Target, a DUF1353 domain-containing protein: MSAFTEKLIVSLEKDGKHWQLEKEFEYYTEIFGDRKYIQIPKGFTTDFASIPKIFHSFIEDRDKYNKAAVVHDYLYSSKMFDRKTSDRIFLEAMEVVGISKFKRYLFYLTVRLFGWLYWRGYV

Starting nanobody, numbered sequentially along the chain: QVQLVESGGGLVQAGGSLRLSCAASGFLSRITVTHWYRQAPGKEREWVAAIDSVFGFTHYADSVKGRFTISRDNAKNTVYLQMNSLKPEDTAVYYCNVLDDPSPDYEEEYWGQGTQVTVSS

Co-folded model of the target and the binder:
């Protein structure tokens, strides 16, 4: 079973944009047919910017979204999987935290369309 | 087989305008992103702008923001790049690029032949 194991604990950096993990954060995925472990280290920084700002009004529970978003940002940074797989893990993580089907597929589509810009460092 | 054809390049004086077109023929999925790239002699290819086929969202490199506008005509399967306030440093071959996602494990990428833009001072 795919799951988050702990609370996401972050602090805002002085720039007011980036958040730093105060504690390691874990997610295990089952999209490969067996459990694989994604351990996000203490000190990892993220801006939670996985989707365009125009869609941020659709985020009803930011704590739930942020859990899925930090996993996605780490997969993009570490490149432990390819981009398509990383985006599928994001879709799985959003389902695990209870984001509605319509919203999680909308957010998934946006990373499929725009993630390449961030994956390659163009933006 | 998908073919991309750029047109609209040419010679223009600084401060002038050009409109580039990228017309696609052949089969593309409904989920694509079209990019413009440019390459000046002796330099590496540089990303310029992007537009998606689903929402029509646009993105621009900082060097062209406010001067260039990318747009899409869905009926003609054509993407445009309106280039205003052109500068000599905009001189390059401009390439159209389409990312199409026909399978879960692979993105298809298509390139046009390029169109020359020359901006004289």
């Amino acid at each position: 079973m795919s799951a988050f194991t702990e609370k996401l604990i972050v602090s805002l950096e002085k720039d007011g944009k980036h958040w730093q993990l105060e504690k390691e954060f874990e997610y295990y995925t089952e999209i490969f047919g067996d459990r694989k472990y994604i351990q996000i280290p203490k000190g990892f920084t993220t801006d939670f910017a996985s989707i365009p700002k125009i869609f941020h009004s659709f985020i009803e529970d930011r704590d739930k979204y942020n859990k899925a978003a930090v996993v996605h940002d780490y997969l993009y940074s570490s490149k432990m999987f390819d981009r398509k797989t990383s985006d599928r893990i994001f879709l799985e993580a959003m389902e695990v935290v209870g984001i509605s089907k319509f919203k999680r597929y909308l957010f998934y589509l946006t990373v499929r369309l725009f993630g390449w810009l961030y994956w390659r460092g163009y933006v | 087989q998908v073919q991309l054809v750029e047109s609209g390049g040419g010679l223009v004086q600084a401060g002038g305008s050009l409109r580039l077109s990228c017309a696609a023929s052949g089969f593309l999925s409904r989920i694509t992103v079209t990019h413009w790239y440019r390459q000046a002699p002796g330099k590496e290819r540089e990303w310029v702008a992007a537009i998606d086929s689903v929402f029509g969202f646009t993105h621009y490199a900082d060097s062209v923001k406010g001067r260039f506008t990318i747009s899409r005509d869905n009926a003609k399967n054509t993407v445009y790049l309106q280039m205003n306030s052109l500068k000599p440093e905009d001189t390059a071959v401009y390439y159209c690029n389409v990312l199409d996602d026909p399978s879960p494990d692979y993105e298809e990428e298509y390139w046009g032949q390029g169109t020359q833009v020359t901006v004289s001072s």

All structures and binding outcomes described here are computed predictions, not measurements.

## Position 103

The replacement p.Ser103Glu alters a CDR3 serine that only grazes target Lys84. Predicted binding is improved, and this variant becomes the baseline. The glutamate makes no more contact than the serine did, so contacts do not explain the gain, though longer-range attraction to the lysine might.

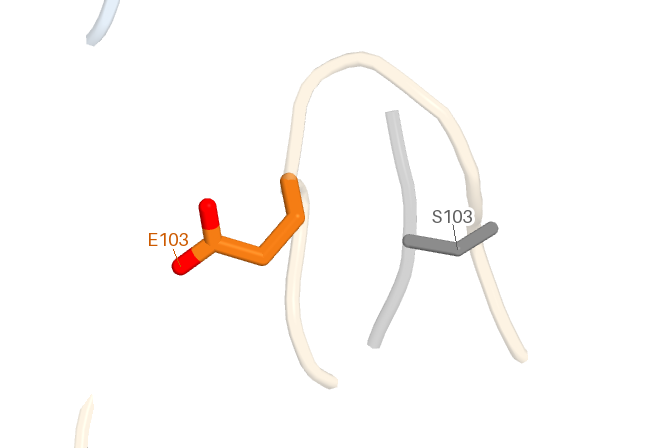
The p.Ser103Glu site, with the old side chain (gray) overlaid on the new (orange); target residues, otherwise blue, are too distant to appear. These views use one predicted model apiece and draw its polar contacts as dashes; the text goes by what most predictions agree on, which may be fewer bonds.

## Position 101

In CDR3, p.Asp101Phe removes an aspartate that initially paired with target Arg112 but has no stable partner in the baseline. It is expected to enhance affinity and is kept. The ring lies against target Arg112 and Leu113, probably burying nonpolar surface that aspartate cannot.

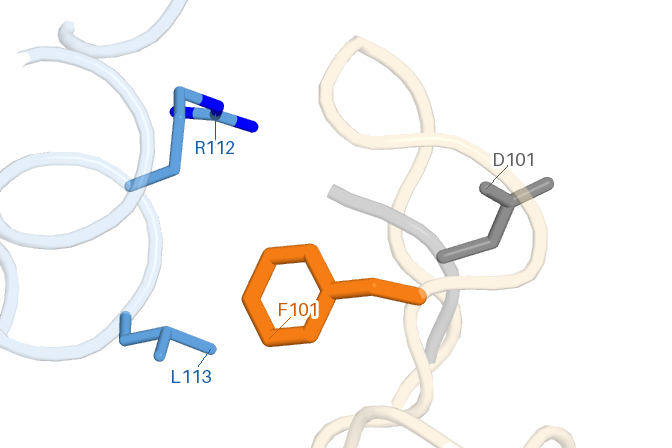
The p.Asp101Phe replacement beside target Arg112 and Leu113.

## Position 57

In CDR2, p.Phe57His changes a ring that rests against target Pro52, Ile54, Phe55 and Phe114. Predicted binding is reduced, so the baseline stands. Histidine retains only the Phe114 contact, and is likely too polar for this greasy patch.

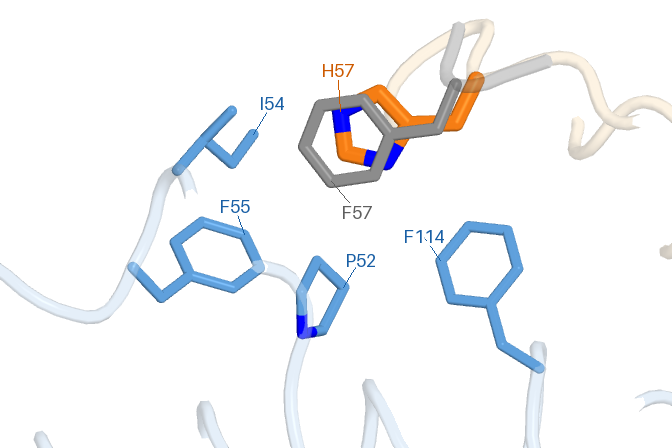
The p.Phe57His replacement with target Pro52, Ile54, Phe55 and Phe114.

## Position 101 again

With p.Phe101Ile, a branched chain replaces the ring lying against target Arg112 and Leu113. This is expected to reduce affinity, and phenylalanine stays. Isoleucine reaches both residues, but perhaps covers them less well than a broad, flat ring.

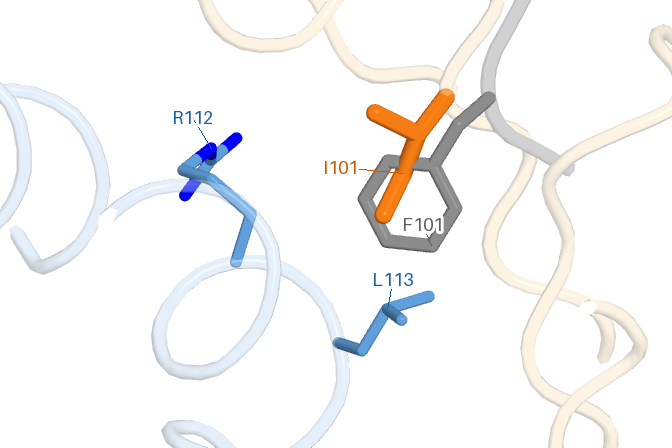
The p.Phe101Ile replacement beside target Arg112 and Leu113.

## Positions 57 and 104

Next comes p.Phe57Ile + p.Pro104Met. Binder Phe57 contacts target Pro52, Ile54, Phe55 and Phe114, while CDR3 Pro104 meets target Tyr108 and forms a backbone hydrogen bond with Arg112. Predicted binding is improved, and both replacements enter the baseline.

Ile57 keeps its partners except target Phe55. Met104 preserves proline's interactions and extends to target Tyr105 and Leu109. That longer hydrophobic reach may help, but neither replacement is tested alone.

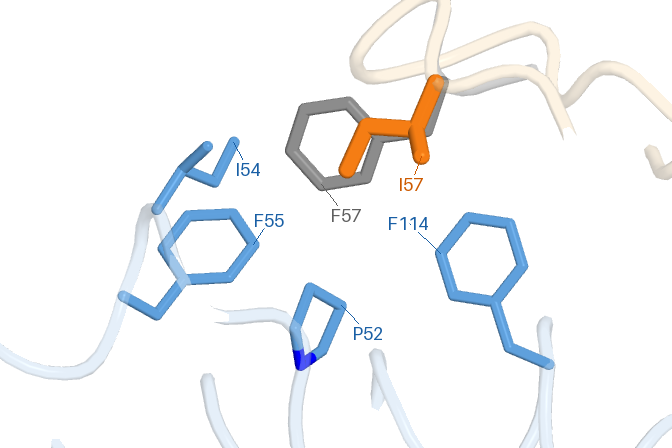
The p.Phe57Ile replacement among target Pro52, Ile54, Phe55 and Phe114.

## Positions 52 and 107

The variant p.Asp52Gln + p.Glu107Asp changes a CDR2 aspartate touching target Phe114 and a CDR3 glutamate salt-bridged to target Arg83 and Arg112. Predicted binding is sharply reduced, and the pair is dropped. The nanobody cannot be placed reliably, so new contacts are unknown. The shorter acid might miss the arginines, or glutamine might disturb CDR2.

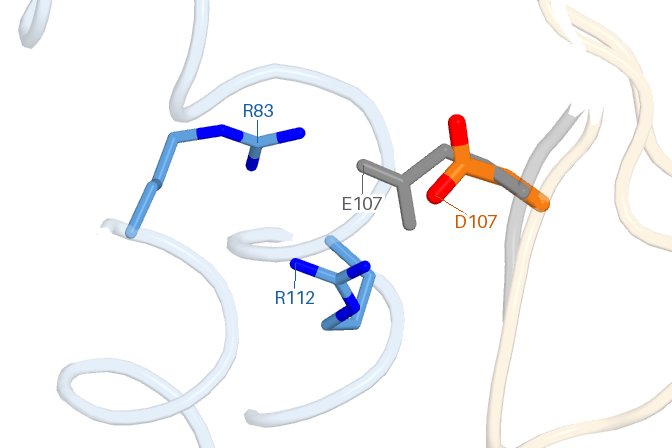
The p.Glu107Asp replacement, overlaid on the baseline pose, with target Arg83 and Arg112.

## Positions 52 and 105

In p.Asp52Asn + p.Asp105Glu, the aspartate beside target Phe114 loses its charge, and a CDR3 acid paired with target Arg88 grows longer. Together they are expected to reduce affinity greatly, and neither is kept. No trustworthy complex emerges. Both this variant and the previous one remove binder Asp52, which suggests that it matters without proving it.

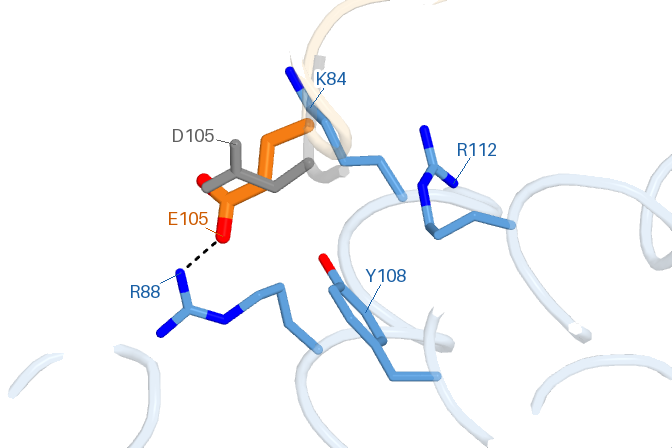
The p.Asp105Glu replacement near target Lys84, Arg88, Tyr108 and Arg112.

## Aspartate at position 101

The reversion p.Phe101Asp exchanges the ring against target Arg112 and Leu113 for the original acid. Predicted binding is reduced, so Phe101 remains. Aspartate only brushes Arg112, and binder Met104 loses target Tyr108 and Leu109, suggesting that the ring also helps seat the loop.

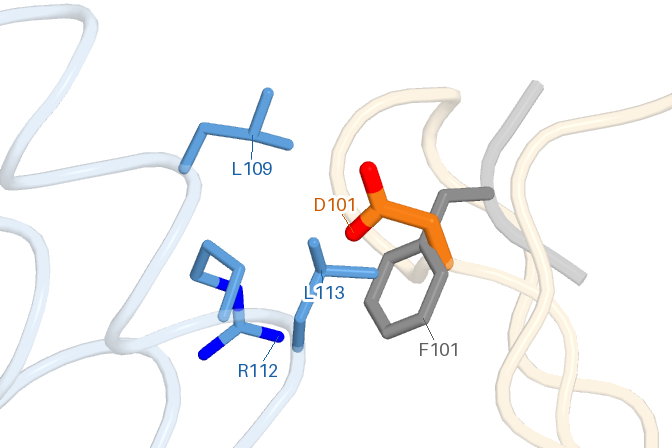
The p.Phe101Asp replacement with target Leu109, Arg112 and Leu113.

## Position 33

In CDR1, p.Val33Ile adds a carbon to a side chain touching target Leu113. It is expected to enhance affinity and joins the baseline. Ile33 reaches target Phe114 as well, while binder Ile31 gains contact with target Leu109 and Leu113. The extra bulk probably fills a small hydrophobic gap.

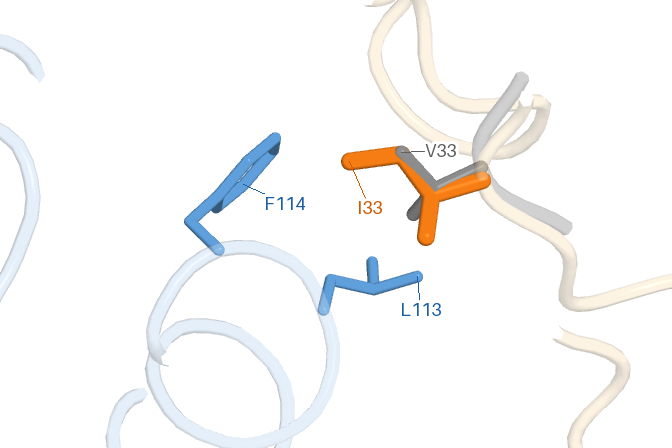
The p.Val33Ile replacement beside target Leu113 and Phe114.

## Alanine at position 57

The replacement p.Ile57Ala shortens a side chain that now meets target Ile54, Phe55 and Phe114. Predicted binding is reduced, and isoleucine is retained. Alanine reaches only Phe114, as histidine did, so broader coverage of this patch appears useful.

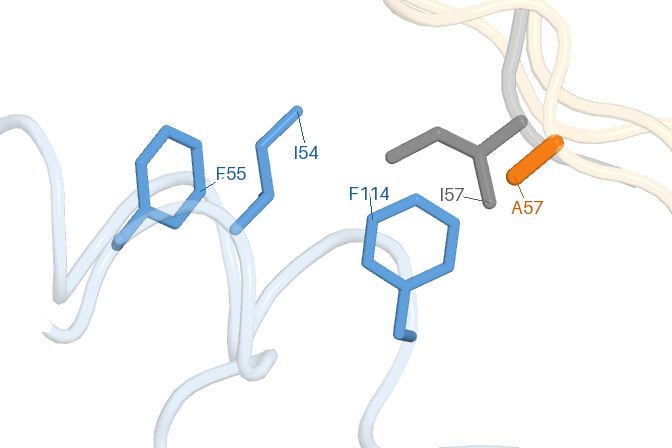
The p.Ile57Ala replacement with target Ile54, Phe55 and Phe114.

## Positions 101 and 104

The pair p.Phe101Val + p.Met104Ser alters the ring against target Arg112 and Leu113, and the methionine spanning target Tyr105, Tyr108 and Leu109. A large reduction in affinity is expected, so the baseline holds. Valine touches only Arg112, and serine keeps no lasting contact, not even the backbone hydrogen bond. Lost hydrophobic burial is the likely cause, though each replacement's share is unknown.

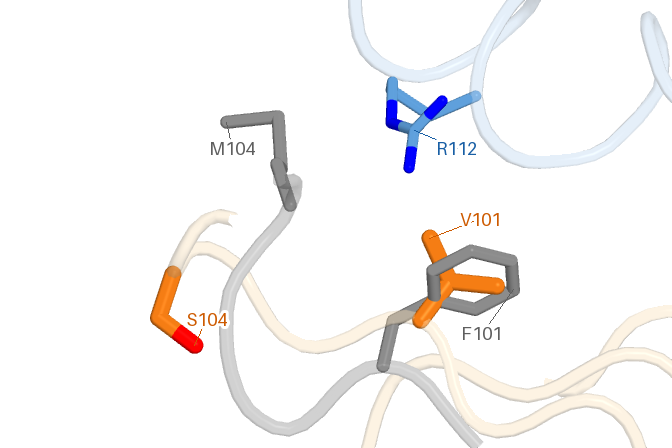
The p.Phe101Val + p.Met104Ser pair near target Arg112, with the old binder overlaid on the new pose.

## Position 107

With p.Glu107Lys, the residue bridging target Arg83 and Arg112 reverses its charge. This is expected to reduce affinity and is not carried forward. Lysine finds no stable partner, presumably because the arginines repel it.

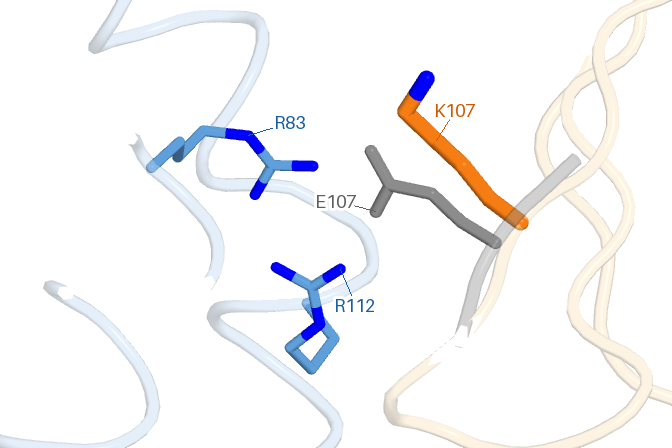
The p.Glu107Lys replacement with target Arg83 and Arg112.

## Position 50

In CDR2, p.Ala50Phe enlarges a residue in glancing contact with target Leu117. Predicted binding is greatly reduced, and alanine stays. The modelled complex is too uncertain to interpret, but there may simply be no room for a ring.

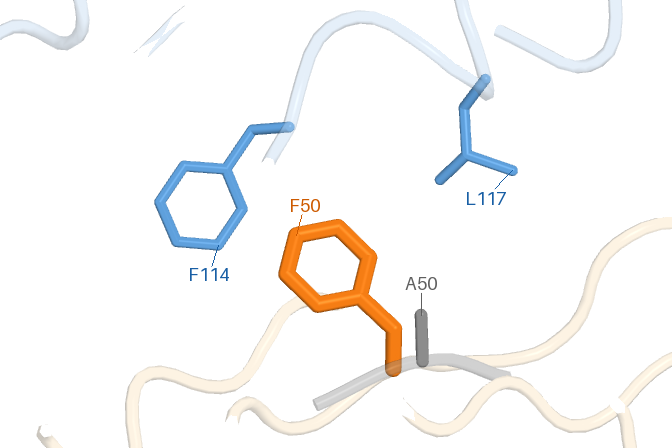
The p.Ala50Phe replacement near target Phe114 and Leu117.

## Positions 33 and 55

The variant p.Ile33Pro + p.Phe55Thr changes two binder residues that contact target Leu113 and Phe114. The phenylalanine also meets the target's Leu109 and its own Phe55. Predicted binding is severely reduced, and the pair is discarded. The nanobody sits differently, with proline skimming target Leu113 and Trp116 and threonine disengaged. Lost nonpolar surface and a distorted CDR1 could both contribute.

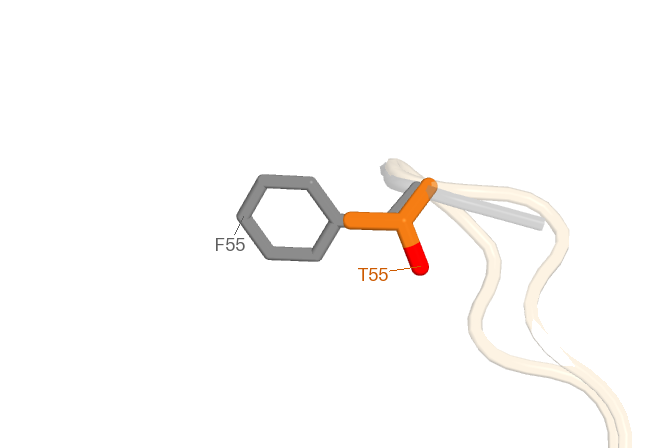
The p.Phe55Thr replacement, with the old binder overlaid on the new pose and no target residue near enough to draw.

## Position 99

In CDR3, p.Leu99Ile reshapes a residue that scarcely reaches target Arg83. Predicted binding is essentially unchanged, and the baseline keeps leucine. Isoleucine makes no persistent contact, consistent with a peripheral position.

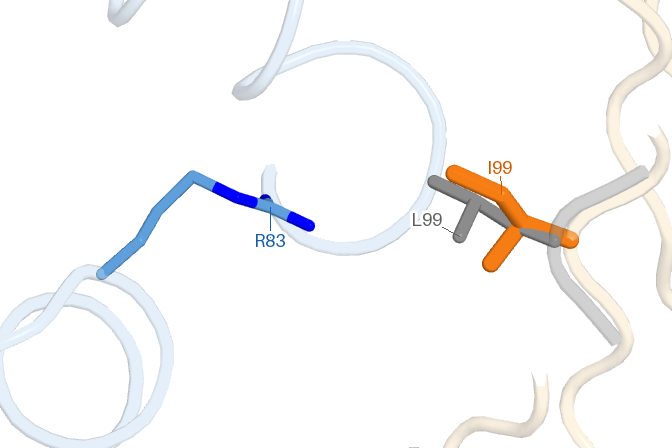
The p.Leu99Ile replacement near target Arg83.

## The resulting design

The best design carries p.Val33Ile + p.Phe57Ile + p.Asp101Phe + p.Ser103Glu + p.Pro104Met. Its interface is confidently modelled, and predicted binding is greatly improved over the start.

Final sequence: QVQLVESGGGLVQAGGSLRLSCAASGFLSRITITHWYRQAPGKEREWVAAIDSVFGITHYADSVKGRFTISRDNAKNTVYLQMNSLKPEDTAVYYCNVLDFPEMDYEEEYWGQGTQVTVSS

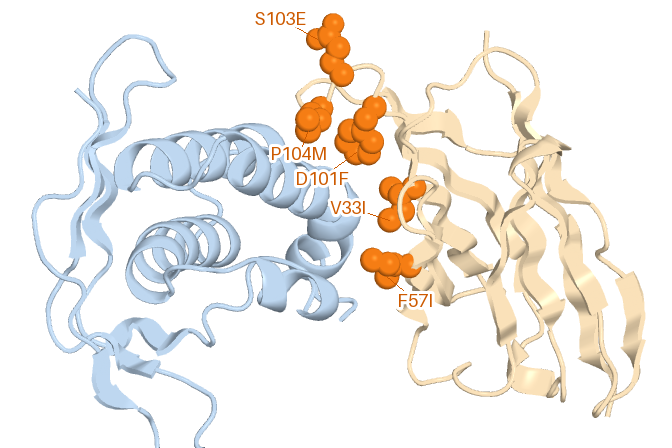
The final complex, with the target pale blue, the binder pale orange and the replaced side chains as orange spheres.

## What the predictions favor

The predictions favor hydrophobic coverage of the helical target surface from Tyr105 to Leu117. On the binder, that means isoleucine at 33 and phenylalanine at 101 around target Leu113, and a sizeable nonpolar residue at 57 toward target Ile54 and Phe114. Binder Phe55 and Met104 fit this pattern, although their replacements were tested only in pairs. Framework Tyr37 and Trp47 engage target Tyr122 but were never varied.

Charge appears to count too: the binder is best modelled with glutamate at 107, facing target Arg83 and Arg112, and, for less clear reasons, at 103. The predictions argue against a positive charge at 107, small or polar residues at the hydrophobic positions, and a bulky ring at 50. More tentatively, they favor leaving binder Asp52 alone.